# Side-chain swaps in a minibinder against inositol monophosphatase

The target is inositol monophosphatase from the Patescibacteria group.

Target sequence: MDKNIKQFVTKTLKQAGNIVKSGFQKSQVIKVKADHSNIVTETDVLSERSIIKAIQKRFPNDSIIAEESGFGDKNSDYVWIIDPIDGTSNFASGIPWCAVMMSRLQNWQSVATGIYLPFFNRKNSSKLCFGVTL

Starting binder sequence: NKFSKKEKKEKKKKFLKSLQKAAKKAIKQIIDDNPDLSDDDLRRIIYIAAPTVERMFKLFEKAL

All structures and outcomes here are model predictions, and experiments might show different effects on binding.

## K25->S

Binder K25, on the first helix, rests against target T133. The swap seems not to matter for predicted binding, so the starting design stays as the template. Serine still reaches T133, which suggests this contact does not need a long, charged side chain.

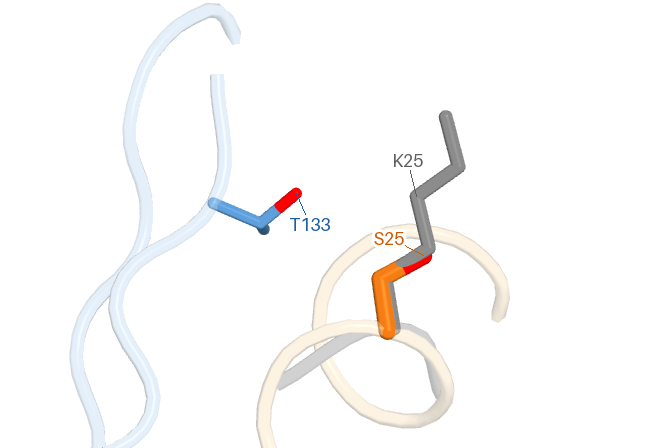
K25->S beside target T133, with the old side chain gray, the new one orange and target residues blue. Throughout, dashed lines are the polar contacts of just the one model drawn; a bond that most other predictions lack is treated as absent in the text.

## T52->A

On the binder's second helix, T52 hydrogen-bonds to target D86 and packs against D86 and M101. The change helps predicted binding and becomes the template. Alanine gives up M101 but stays against D86, with a hydrogen bond through the backbone. The threonine hydroxyl is apparently dispensable, and a nonpolar side chain may sit more comfortably here.

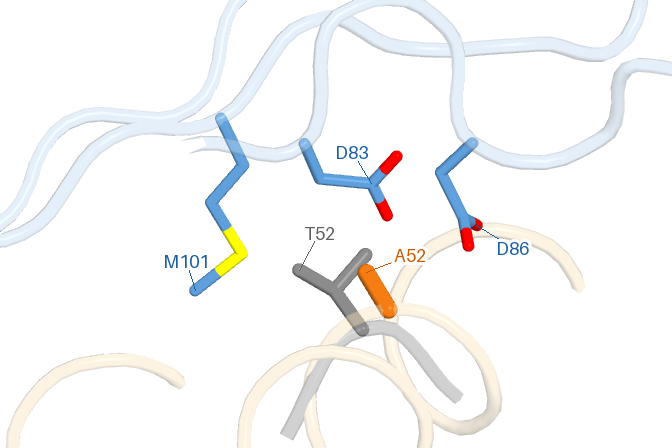
T52->A with target D83, D86 and M101.

## R55->K

Binder R55, on the second helix, forms salt bridges with target E67 and D83. Think of this swap as neutral for predicted binding; the template keeps arginine. Lysine makes both bridges, so either positive group probably suits this acidic patch.

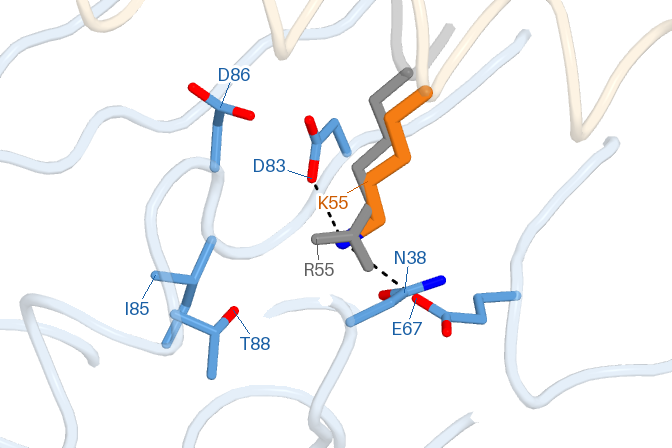
R55->K near target E67, D83 and D86.

## K25->L + Q29->A + A49->G

In the template, K25 hydrogen-bonds to the backbone of target V132, Q29 grazes target F130 and G131, and A49 has no steady partner. This variant is predicted to bind worse and is dropped. L25 trades the hydrogen bond for packing on target T133, while A29 only brushes G131. Glycine at 49 may loosen the second helix, but the three effects cannot be separated.

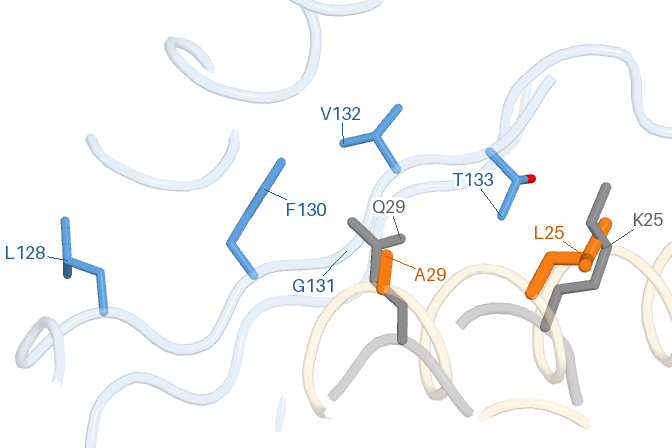
K25->L + Q29->A near target F130, G131, V132 and T133.

## K11->W

Binder K11, early in the first helix, lies against target W108. The swap seems to hurt predicted binding and is not kept. The new tryptophan also packs on W108, but binder F3 loses its contact there. Perhaps the bulky ring displaces a neighbor instead of adding useful surface.

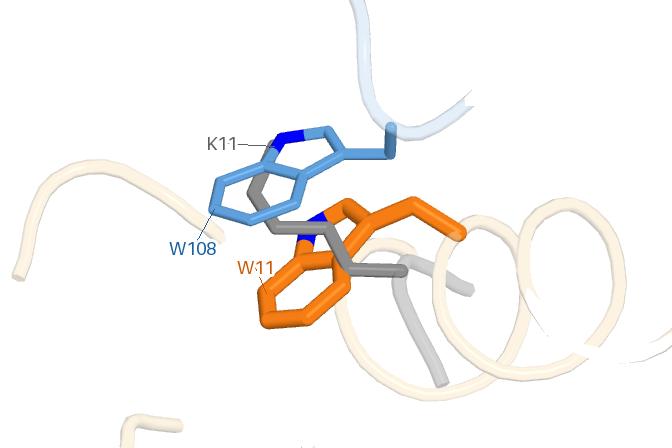
K11->W beside target W108.

## I27->N + I48->M + R55->Y

Binder I27 has no steady target contact, I48 sits against target W97, C98, A99 and L117, and R55 pairs with target E67 and D83. The combined change hurts predicted binding, so the template stands. M48 reaches only W97 and C98, and Y55 touches the two acids without forming salt bridges. Either loss could contribute, as could asparagine's poor helix-forming tendency at 27.

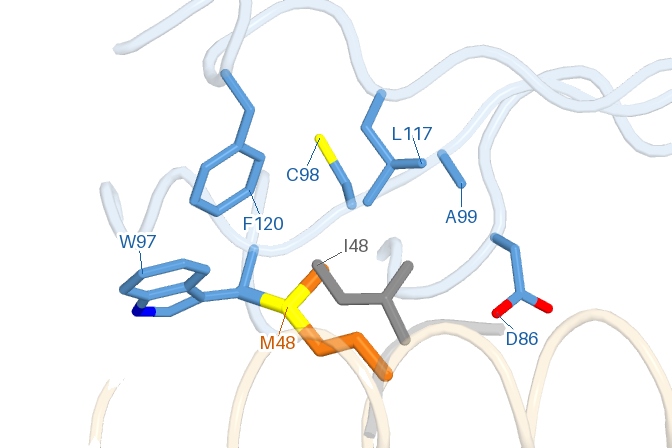
I48->M near target W97, C98, A99 and L117.

## F15->Y + K25->E + L37->D

On the first helix, F15 packs against target I81 and L105, and K25 bonds to the backbone of target V132. L37, in the binder's connecting loop, just skims target R122. Think of the trio as a predicted downgrade, and it is set aside. Y15 adds target S110 and D37 forms a salt bridge with R122, but E25 loses the hydrogen bond. That loss, or a hydroxyl in nonpolar surroundings at 15, may outweigh the gains.

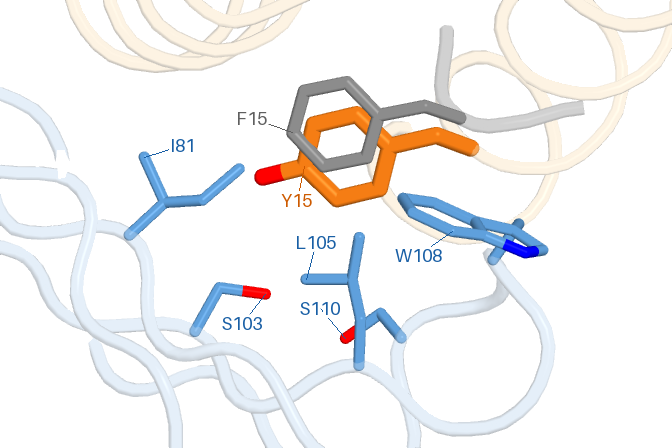
F15->Y near target I81, L105, W108 and S110.

## K2->G + Q29->M + A52->I

Binder K2 has no steady partner, Q29 brushes target F130 and G131, and A52 meets target D86. For this variant, modelled binding is about the same, and the template is unchanged. M29 packs on target V132 and T133, and I52 reaches D86, M101 and I115. Meanwhile, binder F3 and M56 lose some contacts, so gains and losses may cancel. Position 52 appears to have room for a larger nonpolar residue, at least in this company.

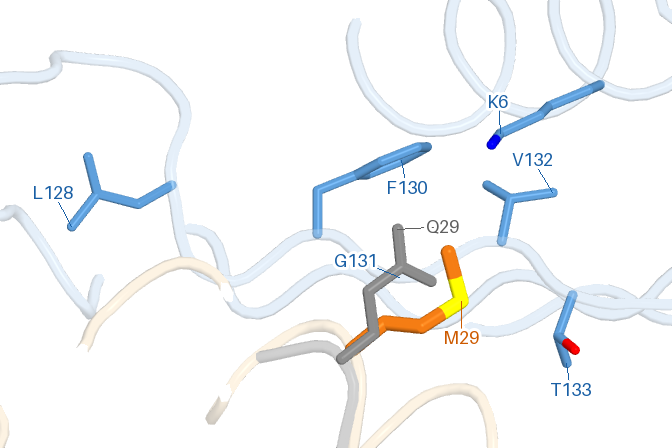
Q29->M near target F130, G131, V132 and T133.

## L59->I

Binder L59, late in the second helix, packs against target E67 and I81. The swap seems to help predicted binding and joins T52->A in the template. Isoleucine keeps both partners and adds target D83. Nearby, binder R55 gains target D86 and binder M56 gains target I82, while the distant binder K2 hydrogen-bonds to target N75. Branching closer to the backbone may seat this stretch of helix more snugly.

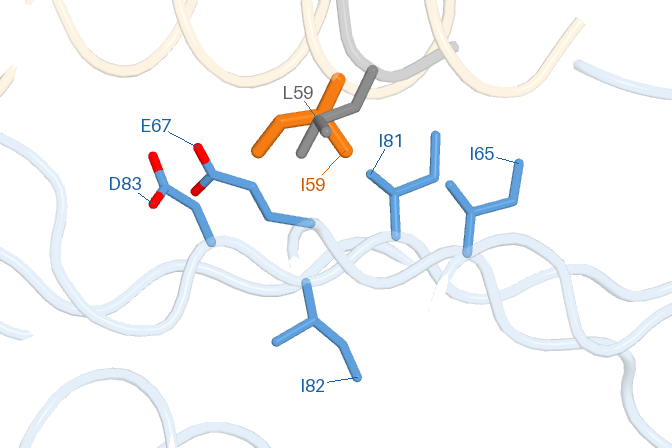
L59->I near target E67, I81, I82 and D83.

## R44->V + I45->Y + Y47->I

These residues lie early in the binder's second helix, where R44 touches target W97 and F120, I45 touches L117 and F120, and Y47 touches W97. The change is computed to hurt binding and is discarded. Y45 and I47 keep the old partners, but V44 no longer reaches F120, and binder R55 loses its salt bridge to target D83. Poorer coverage of the aromatic rings is a plausible cause, though no single swap can be blamed.

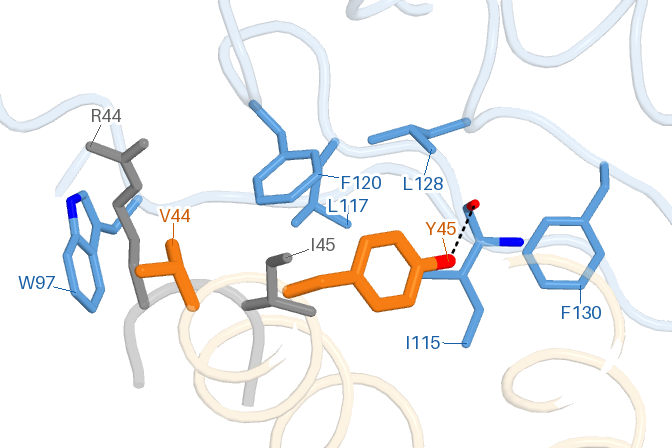
R44->V + I45->Y near target W97, L117 and F120.

## A26->E

Binder A26, on the first helix, packs against target I115 and F130. Think of this swap as a downgrade to predicted binding; the template keeps alanine. Glutamate actually makes more contacts, adding target C129 and G131 and hydrogen-bonding to the backbone of F130 and G131. It has no positive partner in this pose, however, so those bonds may not repay the cost of partly burying a charge.

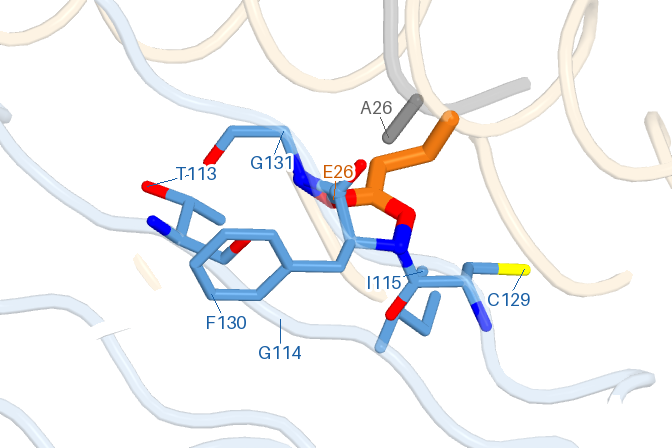
A26->E near target I115, C129, F130 and G131.

## A22->V + I48->L + R55->S

Binder A22 touches target T113 and T133, I48 covers target W97, C98, A99 and L117, and R55 bridges to target E67 and D83. This variant is expected to bind worse and is not adopted. V22 exchanges T133 for G131, L48 misses A99, and S55 replaces the salt bridges with hydrogen bonds to target D83 and D86. Removing the positive charge is again a suspect, and again it is not tested alone.

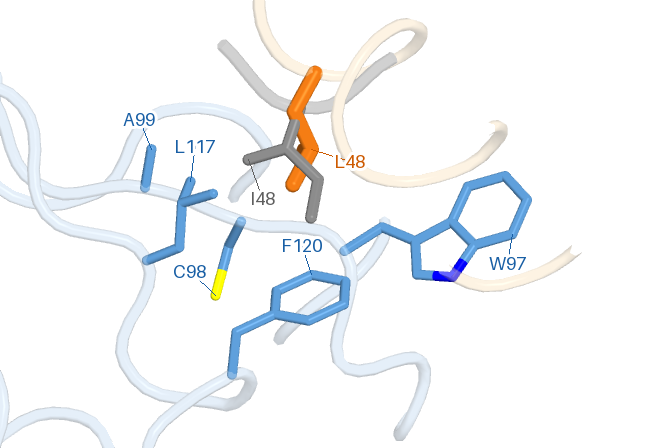
I48->L near target W97, C98, A99 and L117.

## R44->L

Binder R44 lies against target W97 and F120. The swap seems not to matter for predicted binding, and arginine stays. Leucine touches both rings, which suggests that arginine contributes nonpolar packing here more than charge.

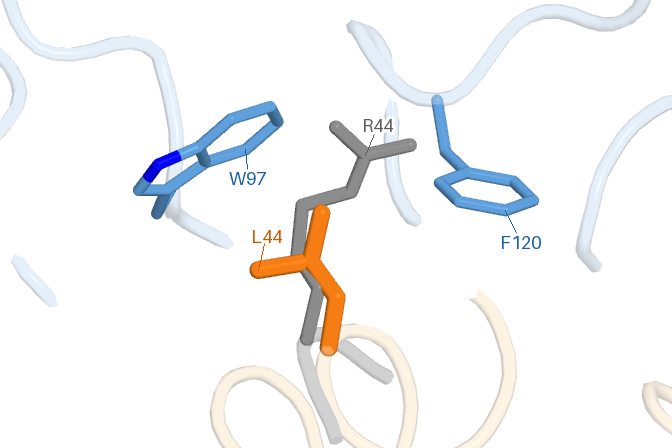
R44->L with target W97 and F120.

## I45->D

Binder I45 packs against target L117 and F120. The change hurts predicted binding badly and is rejected. The binder shifts on the target, and aspartate loses L117 while keeping F120 and forming a salt bridge with target R122. That bridge is probably poor compensation for putting a charge on a hydrophobic patch.

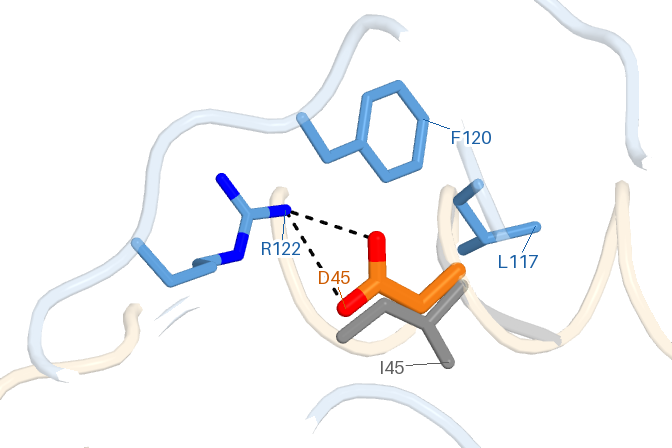
I45->D with target L117, F120 and R122.

## A26->F + I30->L + F60->H

On the first helix, A26 touches target I115 and F130, and I30 touches F130. On the second, F60 packs against target I81, L105 and W108. Think of this set as a large predicted downgrade, which leaves the template in place. F26 gains no partners for its bulk, L30 loses steady contact, and the more polar H60 lets go of L105. Packing probably suffers at both ends of the interface, but the individual costs are unknown.

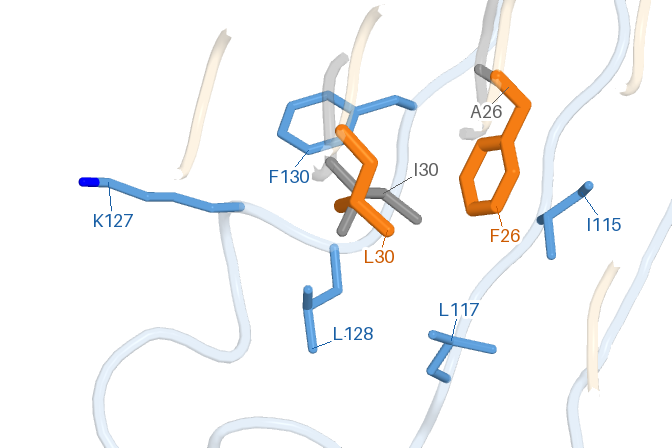
A26->F + I30->L near target I115, L117 and F130.

## D36->Y + L37->W + R44->L

In the binder's loop, D36 has no steady partner and L37 grazes target R122, while R44 packs on target W97 and F120. This variant is predicted to bind about the same and is not carried forward. Y36 finds no partner, W37 settles against F120, and L44 behaves as it does alone. The loop seems to tolerate large rings without profiting from them.

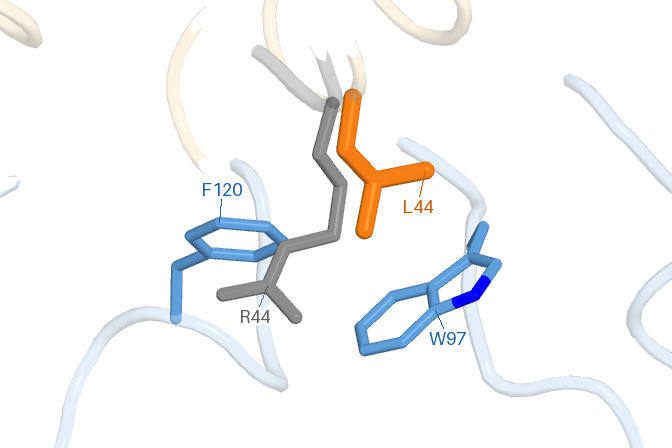
R44->L beside target W97 and F120.

## K11->L + A26->E + I48->T

Binder K11 touches target W108, A26 touches I115 and F130, and I48 touches W97, C98, A99 and L117. Together, the swaps seem to help predicted binding greatly, and all three enter the template.

The binder moves into a different pose. L11 packs on target W108 and Q109, and the smaller T48 keeps all its position's partners except A99. E26 still packs on I115 and F130, but now hydrogen-bonds to the backbone of target L117 and G131 and forms a salt bridge with target R122.

Since A26->E alone is predicted to weaken binding, the gain needs at least one of the other swaps. One reading is that they let the helices settle where the glutamate finds a countercharge, though none of the three can be credited individually.

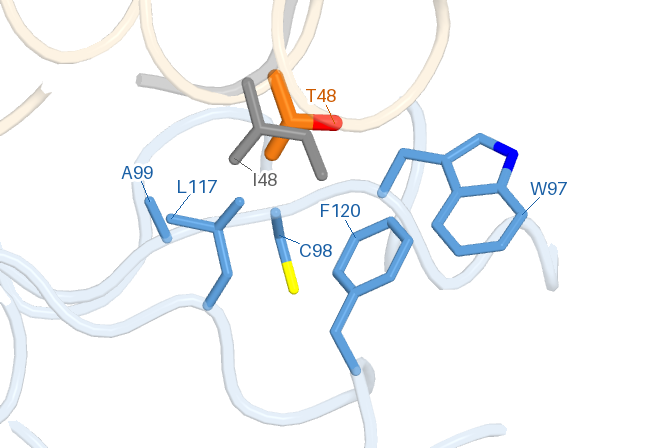
I48->T near target W97, C98, A99 and L117.

## Q29->N

In the new template, Q29 hydrogen-bonds to the backbone of target C129. The change is neutral for predicted binding, so glutamine stays. The shorter asparagine only brushes C129, suggesting that this bond contributes little.

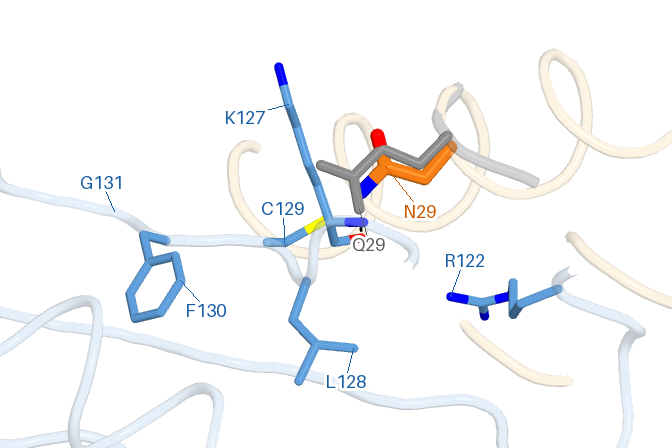
Q29->N near target C129, F130 and G131.

## What the target wants from a binder

The best design carries K11->L + A26->E + I48->T + T52->A + L59->I. It is predicted to bind far better than the starting design, and its modelled interface is a confident one.

Final binder sequence: NKFSKKEKKELKKKFLKSLQKAAKKEIKQIIDDNPDLSDDDLRRIIYTAAPAVERMFKIFEKAL

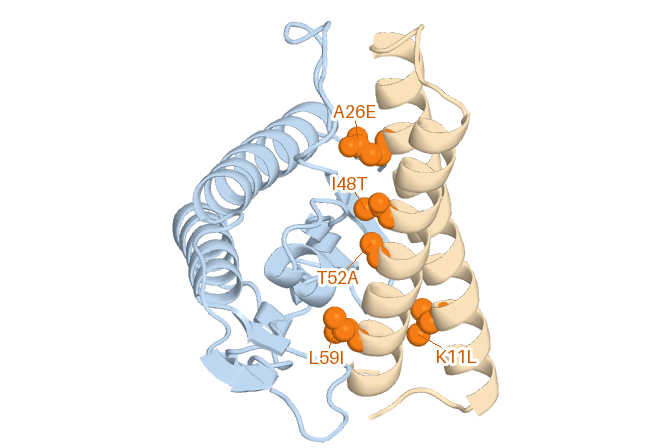
The final complex, with the target pale blue, the binder pale orange and side chains that differ from the start shown as orange spheres.

The predictions favor two helices that cover the target's nonpolar surface. At one end, binder F3, L11, F15, M56, I59 and F60 pack over the patch around target I81, L105 and W108. Isoleucine is preferred to leucine at 59, and tryptophan at 11 is best avoided. At the other end, binder I30, R44, I45 and T48 cover target W97, L117 and F120. Position 45 should stay hydrophobic, since aspartate there is among the costliest swaps, whereas 44 accepts arginine or leucine.

Charges are favored where they meet a partner without replacing key packing. Arginine or lysine at binder 55 suits target E67 and D83, and both designs that remove this charge fare worse, albeit with other swaps present. Beside target D86, binder 52 does better as alanine than as threonine. Glutamate at binder 26 is favored only in the company of L11 and T48, where it reaches target R122. Binder positions 25, 29, 36 and 37 appear more forgiving, and extra contacts alone are no assurance of better predicted binding.